Interviewer: The target is an Hpt domain-containing protein from Arthrobacter: MAANKRPPLVTWSVLRRLEDEFDDPAPARSFVRDFIAYWDDRYLRLVHTVEGGDAAASLDALLSVRITATMIGATRLARLTADLESTLKRGDLGAVAEGLPEMKDCAAATIRELTRKYVNTER

The starting nanobody, numbered sequentially along its chain, is: QVQLVESGGGLVQAGGSLRLSCAASGIIVRLNDMAWYRQDPGKQRALVARIYPLGLIKYDDSVKGRFTISRDNAKNTVHLQMNSLKPEDTAVYYCNARDVLTGEDYWGQGTQVTVSS

Computed backbone of the complex, before any changes:
Amino acid sequence: MAANKRPPLVTWSVLRRLEDEFDDPAPARSFVRDFIAYWDDRYLRLVHTVEGGDAAASLDALLSVRITATMIGATRLARLTADLESTLKRGDLGAVAEGLPEMKDCAAATIRELTRKYVNTER
Amino acid sequence: QVQLVESGGGLVQAGGSLRLSCAASGIIVRLNDMAWYRQDPGKQRALVARIYPLGLIKYDDSVKGRFTISRDNAKNTVHLQMNSLKPEDTAVYYCNARDVLTGEDYWGQGTQVTVSS
């Protein structure tokens, strides 16, 4: 009956809570800027480990993406990454490779929303 | 510049306890991977304990149940509580920080722990 609800691109209460852990919003904002700035390199490294058949390195890279996405409230990306981790733990590296384009698109959409609604609001 | 300054090492009798501290600057402990490694002469550094930003912790099997890694986000400090120390725990202990976005590792100067039998 009810459609599966996918997480939003950004769960803003999570990012606000991260800001609140510091008396100053600058550390959280800088972390988000760096997440955006280094994403392409991190994605390419993940692709390299998956295409190279290195399951251990691939799992480490997926864990890194899931943790950092979770920290900033990139909830949809974190969910997709967790699904890829589960797929990899079952030994299906080929299915992980097939899922990487969707992860890339999700990250791009997430980055656009963070850039527009968070980074650029400092002007 | 990232700086990691360890303290709390020393000489202790077997069965005793020590608490190591790592004060970090230039990197935020809450936002990055923090770890303790130890090194015997002539060997590679070996992981003792790691704490991830979301609170996941990994321990080397040889220290599980005896050592506890923790962090104090307000003081930007990581600790290693070492209980039930054995002569085999004798080593130089290093604080490590890994920037979770760049993958860059940073190391402290090391602090000597010596456990006498």
């Amino acid at each position: 009956m009810a459609a599966n609800k996918r997480p939003p691109l950004v769960t803003w209460s999570v990012l606000r809570r991260l800001e609140d852990e510091f008396d100053d919003p600058a550390p959280a904002r800088s972390f988000v800027r760096d997440f955006i700035a280094y994403w392409d390199d991190r994605y390419l490294r993940l692709v390299h480990t998956v295409e190279g058949g290195d399951a251990a390195a691939s799992l480490d890279a997926l864990l890194s993406v899931r943790i950092t996405a979770t920290m900033i409230g990139a909830t949809r990306l974190a969910r997709l990454t967790a699904d890829l981790e589960s797929t990899l733990k079952r030994g299906d590296l080929g299915a992980v490779a097939e899922g990487l384009p969707e992860m890339k698109d999700c990250a791009a959409a997430t980055i656009r929303e963070l850039t527009r609604k968070y980074v650029n609001t400092e002007r | 510049q990232v700086q990691l300054v360890e303290s709390g090492g020393g000489l202790v009798q077997a069965g005793g306890s020590l608490r190591l501290s790592c004060a970090a600057s230039g990197i935020i402990v809450r936002l990055n991977d923090m770890a303790w490694y130890r090194q015997d002469p002539g060997k590679q550094r070996a992981l003792v304990a790691r704490i991830y930003p979301l609170g996941l912790i990994k321990y080397d099997d040889s220290v599980k149940g005896r050592f506890t890694i923790s962090r104090d986000n307000a003081k930007n400090t990581v600790h290693l509580q070492m209980n039930s120390l054995k002569p085999e725990d004798t080593a130089v202990y290093y604080c490590n920080a890994r920037d979770v976005l760049t993958g860059e590792d940073y190391w402290g100067q090391g602090t000597q722990v010596t456990v006498s039998s």

Designer: All the structures and binding effects here are computed predictions, not measurements.

Interviewer: Imagine the nanobody with Leu31Ala in CDR1 and Leu101Phe in CDR3. How does its affinity compare?

Designer: Predicted affinity is far lower, with no reliable pose. Binder Leu31 normally lies against target Leu18, Phe22, Phe31 and Met71, and binder Leu101 against target Phe31, Asp34, Phe35, Arg42 and Thr68. Alanine may leave a hydrophobic gap, but the two edits' effects can't be separated. The starting design remains the parent.

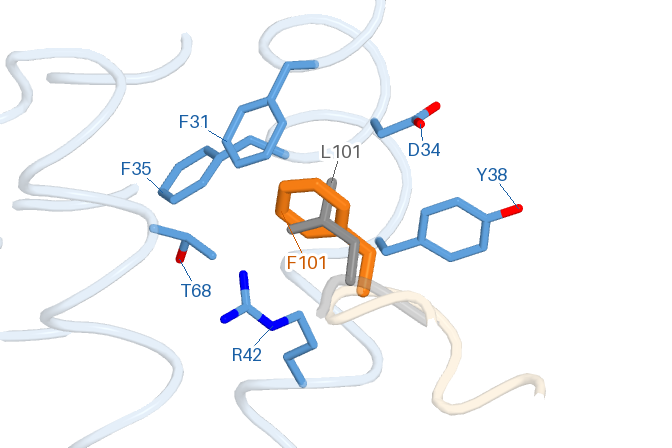
Leu101Phe near target Phe31, Phe35 and Tyr38, with the old side chain gray, the new one orange and target residues blue. The close-ups each come from a single predicted structure, whose polar contacts are dashed; the description keeps to bonds found in a majority of the models.

Interviewer: Are Ile28Trp and Arg30Trp, both in CDR1, deleterious?

Designer: No, they are predicted to be neutral, so the parent stays. Both tryptophans touch the target's loop residue Phe22, giving up position 28's contact with target Pro27 and position 30's salt bridge to target Glu21. Binder Leu31 leaves target Leu18, while binder Tyr52 and Leu56 reach target Leu63. New hydrophobic packing may offset the losses.

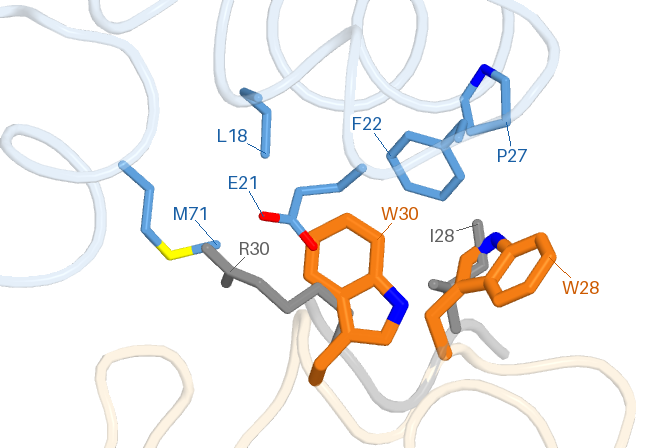
Ile28Trp and Arg30Trp near target Glu21, Phe22 and Pro27.

Interviewer: What would you expect from Arg30Lys with Leu54Phe in CDR2?

Designer: Expect much weaker binding. Lysine keeps the salt bridge to target Glu21 but loses Phe22. Binder Leu54 sits against the target helix at Ile67, Thr70 and Met71, whereas phenylalanine only grazes Ile67, perhaps because its rigid ring fits poorly. Contacts with target Leu18 and Arg42 also disappear.

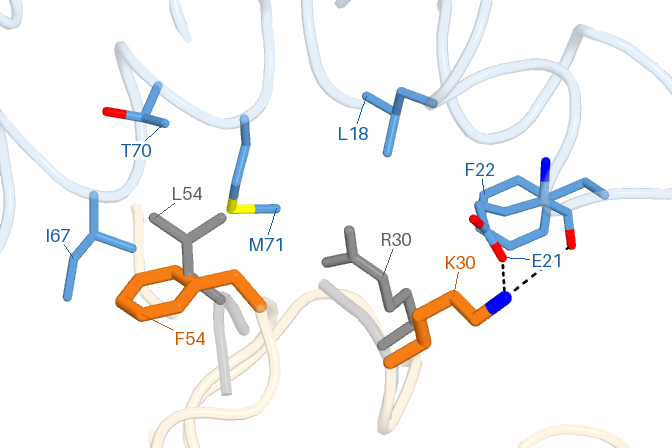
Arg30Lys and Leu54Phe near target Glu21, Phe22, Ile67 and Met71.

Interviewer: What happens with Arg30Tyr and Pro53Leu?

Designer: Predicted binding deteriorates sharply, and no convincing complex forms. Tyrosine can't supply arginine's charge to target Glu21, though uncharged tryptophan was tolerated. Binder Pro53 rests on target Met71, and leucine may crowd that spot or loosen CDR2.

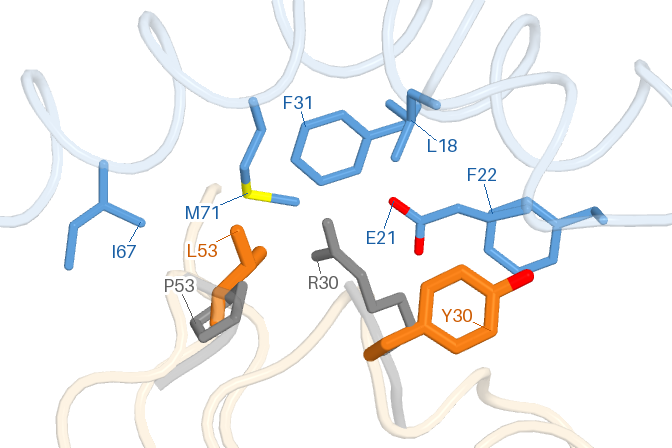
Arg30Tyr and Pro53Leu, overlaid on the parent's pose, near target Glu21, Phe22 and Met71.

Interviewer: Characterise the outcome of Arg30Asn with Val100Ser in CDR3.

Designer: Binding is severely impaired in the prediction, and the pose is uncertain. Binder Val100 covers target Phe31 and Thr68, as Arg30 does Glu21 and Phe22. Both replacements are smaller and polar, so they probably cover those surfaces poorly.

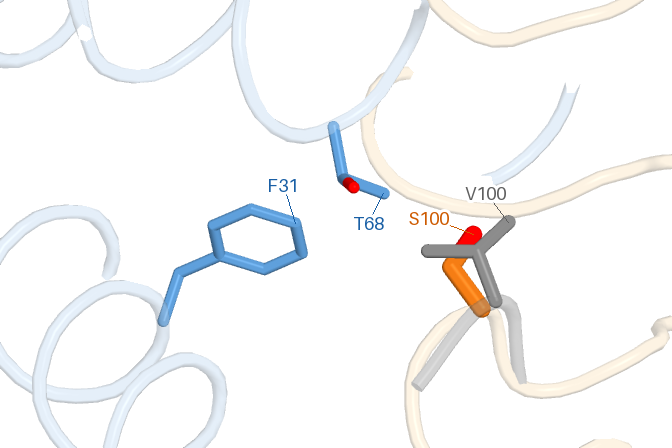
Val100Ser, overlaid on the parent's pose, near target Phe31 and Thr68.

Interviewer: Suppose only Arg30Pro and Leu101Asp differ from the parent. How does affinity compare?

Designer: It is computed to be far lower, without a dependable pose. Aspartate would bring a negative charge beside target Phe31, Phe35 and Asp34, where leucine offers a nonpolar surface. Proline removes the bridge to target Glu21 and may distort CDR1.

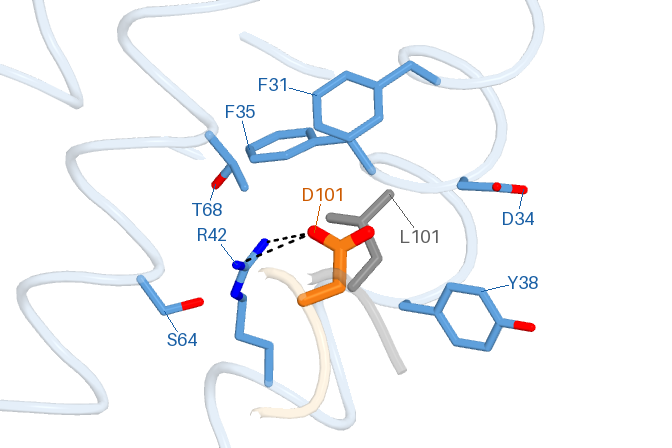
Leu101Asp near target Phe31, Asp34, Phe35 and Arg42.

Interviewer: Is Arg30Tyr with Pro53Trp harmful?

Designer: Yes, the prediction is strongly unfavorable and gives no settled placement. Tryptophan may be too bulky for proline's spot on target Met71. But both variants at position 53 also carry Tyr30, which could be responsible.

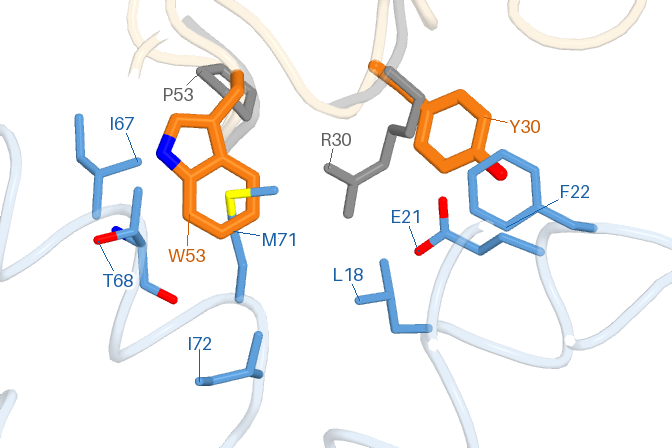
Arg30Tyr and Pro53Trp, overlaid on the parent's pose, near target Glu21, Phe22 and Met71.

Interviewer: What would you expect from Pro53Arg and Val100Tyr?

Designer: Much weaker binding is likely, and the model finds no trustworthy pose. Arginine puts a long, charged chain where proline meets target Met71, and tyrosine a large ring where valine meets target Phe31 and Thr68. Either might overfill its site.

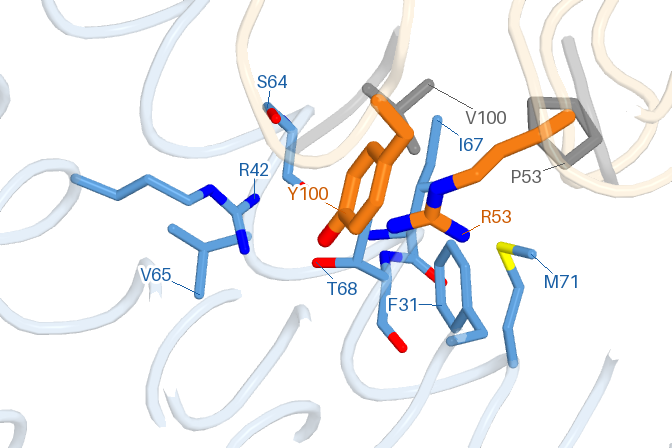
Pro53Arg and Val100Tyr, overlaid on the parent's pose, near target Phe31, Thr68 and Met71.

Interviewer: What happens when the binder carries Ile28Phe and Val100Leu?

Designer: Predicted binding improves, and this variant becomes the parent. Phe28 keeps both target Phe22 and Pro27, surfaces suited to an aromatic ring. Leu100 stays on target Thr68, loses Phe31 and gains a backbone hydrogen bond to Ser64. Binder Leu31 trades target Leu18 and Met71 for Pro27, and binder Tyr52 and Leu56 reach target Leu63. The interface seems to resettle, with neither edit clearly responsible.

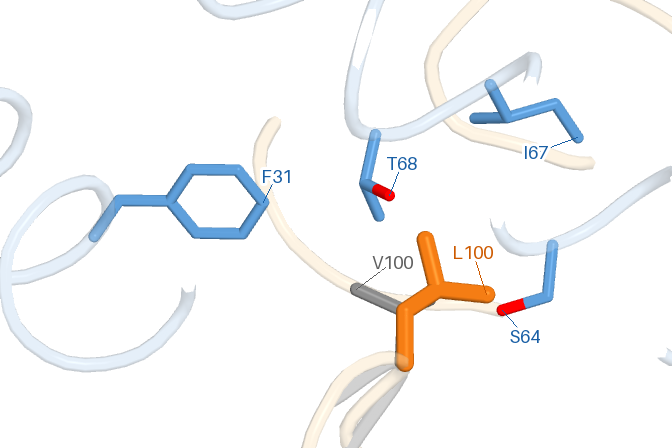
Val100Leu near target Phe31, Ser64 and Thr68.

Interviewer: How would you characterise Tyr52Leu with Pro53Trp?

Designer: Modelled binding is badly impaired, with no clear pose. In the parent, Tyr52 lies on target Leu63 and Ile67, and Pro53 on Ile67 and Met71. Shrinking one and enlarging the other probably spoils CDR2's fit along that helix.

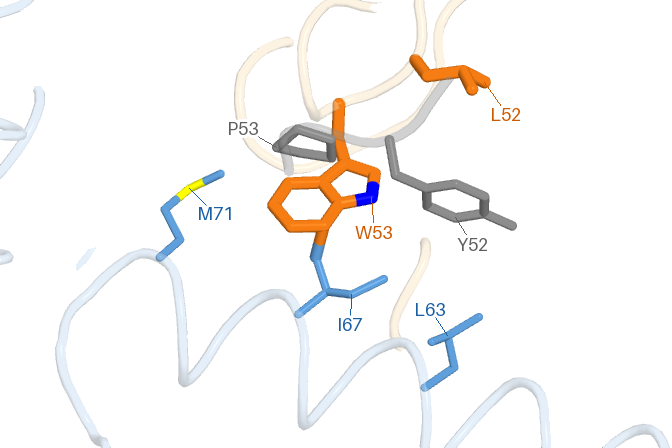
Tyr52Leu and Pro53Trp near target Leu63, Ile67 and Met71.

Interviewer: Imagine the parent with Asn32His in CDR1 and Thr102Ser in CDR3. Where does affinity land?

Designer: Higher, by prediction, so both edits carry forward. Position 32 has no lasting target contact either way, and serine touches target Tyr38 as threonine does. Binder Leu100 picks up target Phe31 and Met71 but loses its hydrogen bond to Ser64, and binder Asp99 approaches the like-charged target Asp34. The edited residues' own contacts don't explain the gain.

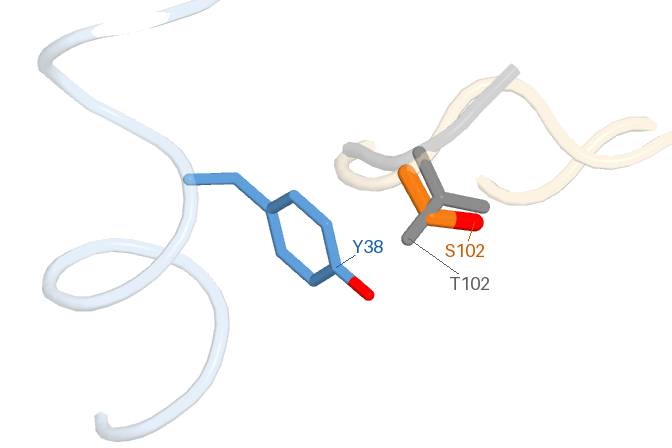
Thr102Ser beside target Tyr38.

Interviewer: Are Leu101Ile and Ser102Pro deleterious?

Designer: Yes, severely so in the model. Binder Leu101 touches target Phe31, Asp34, Phe35, Tyr38, Arg42 and Thr68, but isoleucine keeps only Tyr38. Position 102 moves from target Tyr38 to Arg42 and Arg45, and binder Arg98 replaces Lys58 in a salt bridge to target Asp60. Isoleucine's branching near the backbone, or proline's stiffness, may displace CDR3.

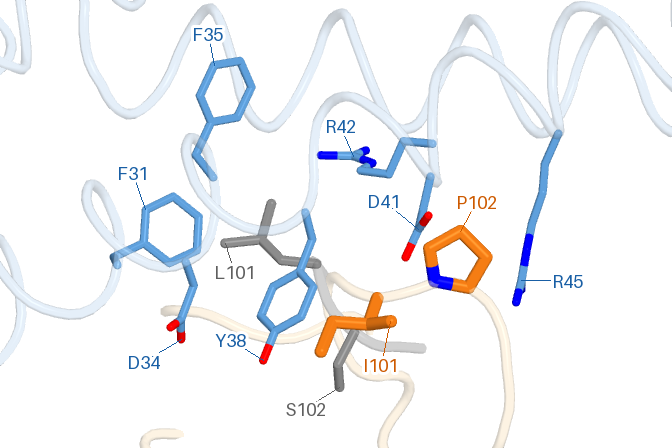
Leu101Ile and Ser102Pro near target Phe35, Tyr38, Arg42 and Arg45.

Interviewer: What should we expect from Leu31Val and Ser102Val?

Designer: Expect far weaker binding, with no credible pose. Valine may be too short to span target Phe22, Pro27 and Phe31 as leucine does. The other valine removes a hydroxyl beside target Tyr38, which could also matter.

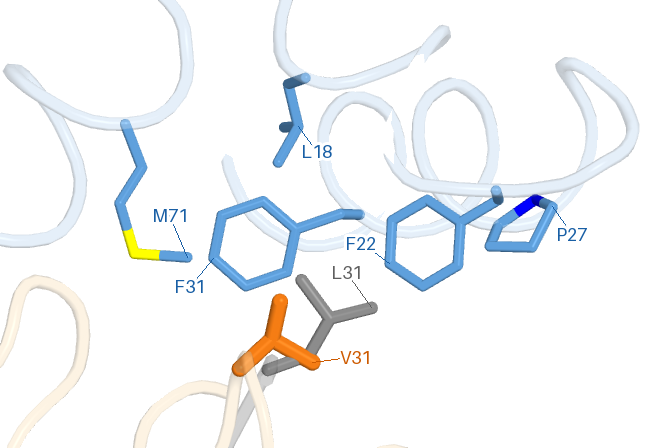
Leu31Val, overlaid on the parent's pose, near target Phe22, Pro27 and Phe31.

Interviewer: What happens with Leu100Phe and Leu101Pro?

Designer: Computed binding falls steeply. Phe100 keeps target Thr68 but exchanges Phe31 and Met71 for Arg42 and Ser64. Pro101 gains a backbone hydrogen bond to target Arg42 yet loses Phe31 and Thr68. Neither now covers target Phe31, a plausible cost, and binder Lys58 loses its bridge to target Asp60.

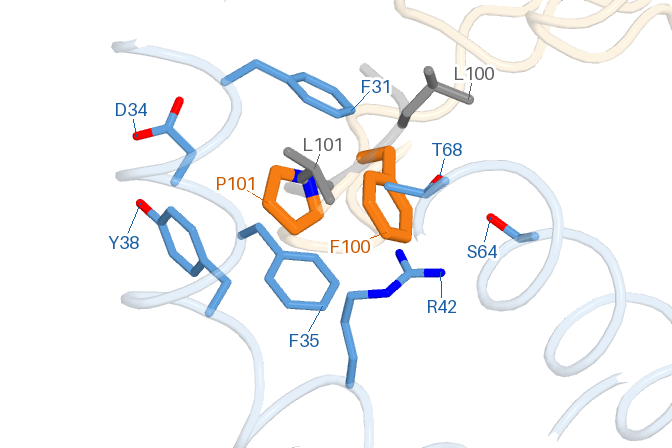
Leu100Phe and Leu101Pro near target Phe31, Arg42 and Thr68.

Interviewer: Characterise Leu100Pro with Leu101Phe.

Designer: Predicted binding is improved, making this the parent. Phe101 keeps all of leucine's partners, including the target aromatics Phe31, Phe35 and Tyr38, which probably suit its ring. Pro100 gives up target Phe31 and Met71, keeps Thr68 and restores the backbone hydrogen bond to Ser64, perhaps steadying the loop. The gain comes despite binder Lys58 losing target Asp60. Since Phe101 fits here, Leu31Ala looks the likelier problem in the first variant, though the background differs.

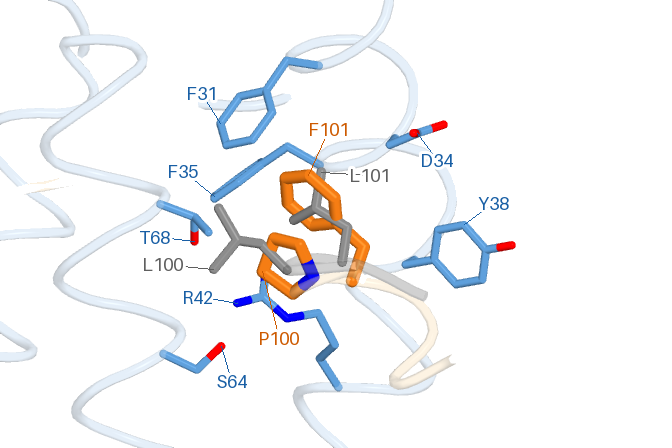
Leu100Pro and Leu101Phe near target Phe31, Phe35, Tyr38 and Ser64.

Interviewer: Picture a version with Pro100Val and Ser102Thr. How does it compare?

Designer: Predicted affinity is roughly unchanged, so the parent stays. Valine keeps target Thr68 and the hydrogen bond to Ser64, adding Phe31. Threonine still touches target Tyr38, and binder Asp99 moves away from target Asp34. Both positions apparently accept either compact residue.

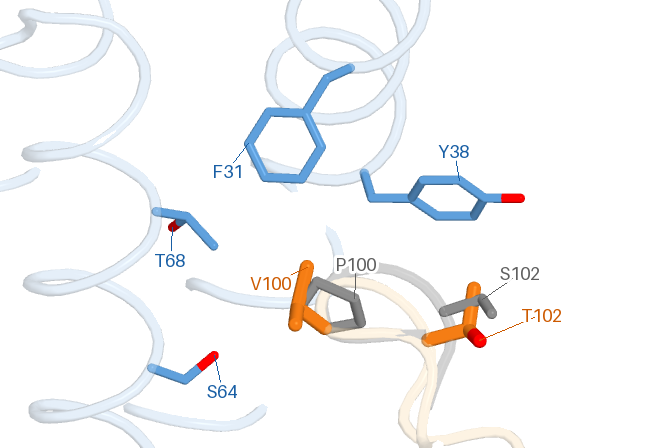
Pro100Val and Ser102Thr near target Tyr38, Ser64 and Thr68.

Interviewer: Do Leu31Tyr and Pro100Arg hurt binding?

Designer: Yes, greatly in the prediction, and the nanobody docks differently. Tyr31 abandons target Phe22, Pro27 and Phe31 for Leu63, Ser64, Ile67 and hydrogen bonds to Asp60. Arg100 leaves target Ser64 and Thr68 for Thr70, Met71 and a salt bridge to Glu21. These new polar bonds apparently can't replace the original hydrophobic fit.

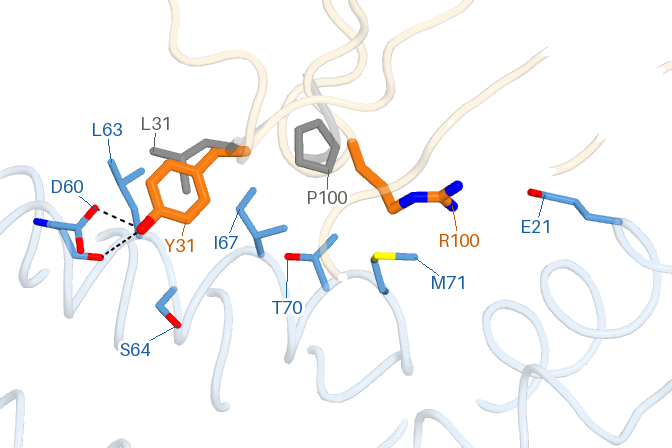
Leu31Tyr and Pro100Arg, with the parent overlaid on the variant's pose, near target Glu21, Asp60 and Ile67.

Interviewer: And what would you expect from Leu31Ile with Phe101Ser?

Designer: Much weaker binding is expected, with no well-defined pose. Serine is probably too small and polar to replace the ring among target Phe31, Phe35 and Tyr38. Isoleucine stays hydrophobic but presents a different shape to target Phe22 and Pro27, and its share of the loss is unclear.

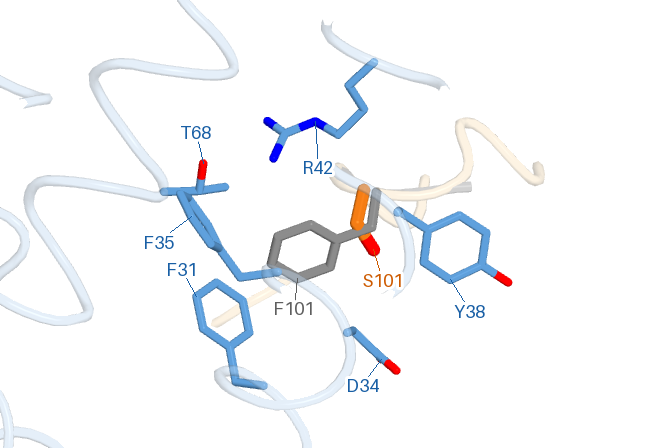
Phe101Ser, overlaid on the parent's pose, near target Phe31, Phe35 and Tyr38.

Interviewer: Which design is best overall?

Designer: The one carrying Ile28Phe, Asn32His, Val100Pro, Leu101Phe and Thr102Ser. It is predicted to bind far better than the start, with a confidently modelled interface.

Its sequence is: QVQLVESGGGLVQAGGSLRLSCAASGIFVRLHDMAWYRQDPGKQRALVARIYPLGLIKYDDSVKGRFTISRDNAKNTVHLQMNSLKPEDTAVYYCNARDPFSGEDYWGQGTQVTVSS

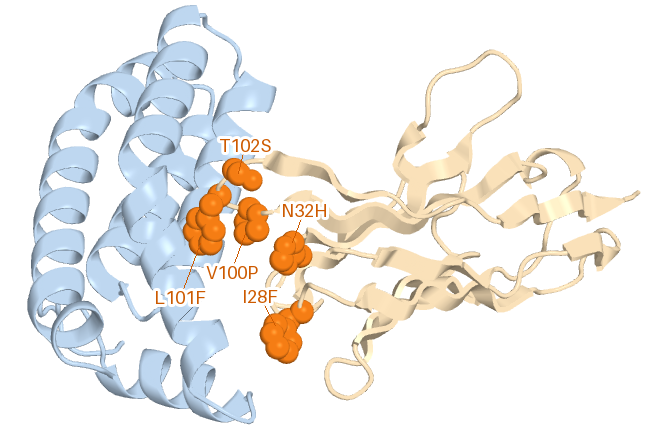
The final complex, with the target pale blue, the binder pale orange and side chains that differ from the start as orange spheres.

Interviewer: What does this target want from a binder?

Designer: The predictions favor close hydrophobic packing from all three loops. In CDR3, they favor phenylalanine or leucine at 101, against target Phe31, Phe35 and Tyr38. Beside it, they favor proline, valine or leucine at 100, near target Ser64 and Thr68, and serine or threonine at 102.

In CDR1, they favor Leu31 and a large hydrophobic residue at 28, over target Phe22 and Pro27. Arg30 pairs with target Glu21, although that salt bridge appears dispensable. In CDR2, they favor keeping Tyr52, Pro53, Leu54 and Leu56 along target Leu63, Ile67, Thr70 and Met71.

They argue against replacing Leu31 or Pro53, against polar or aromatic residues at 100, and against small, charged or beta-branched ones at 101. Because every edit comes paired with another, these preferences remain inferences.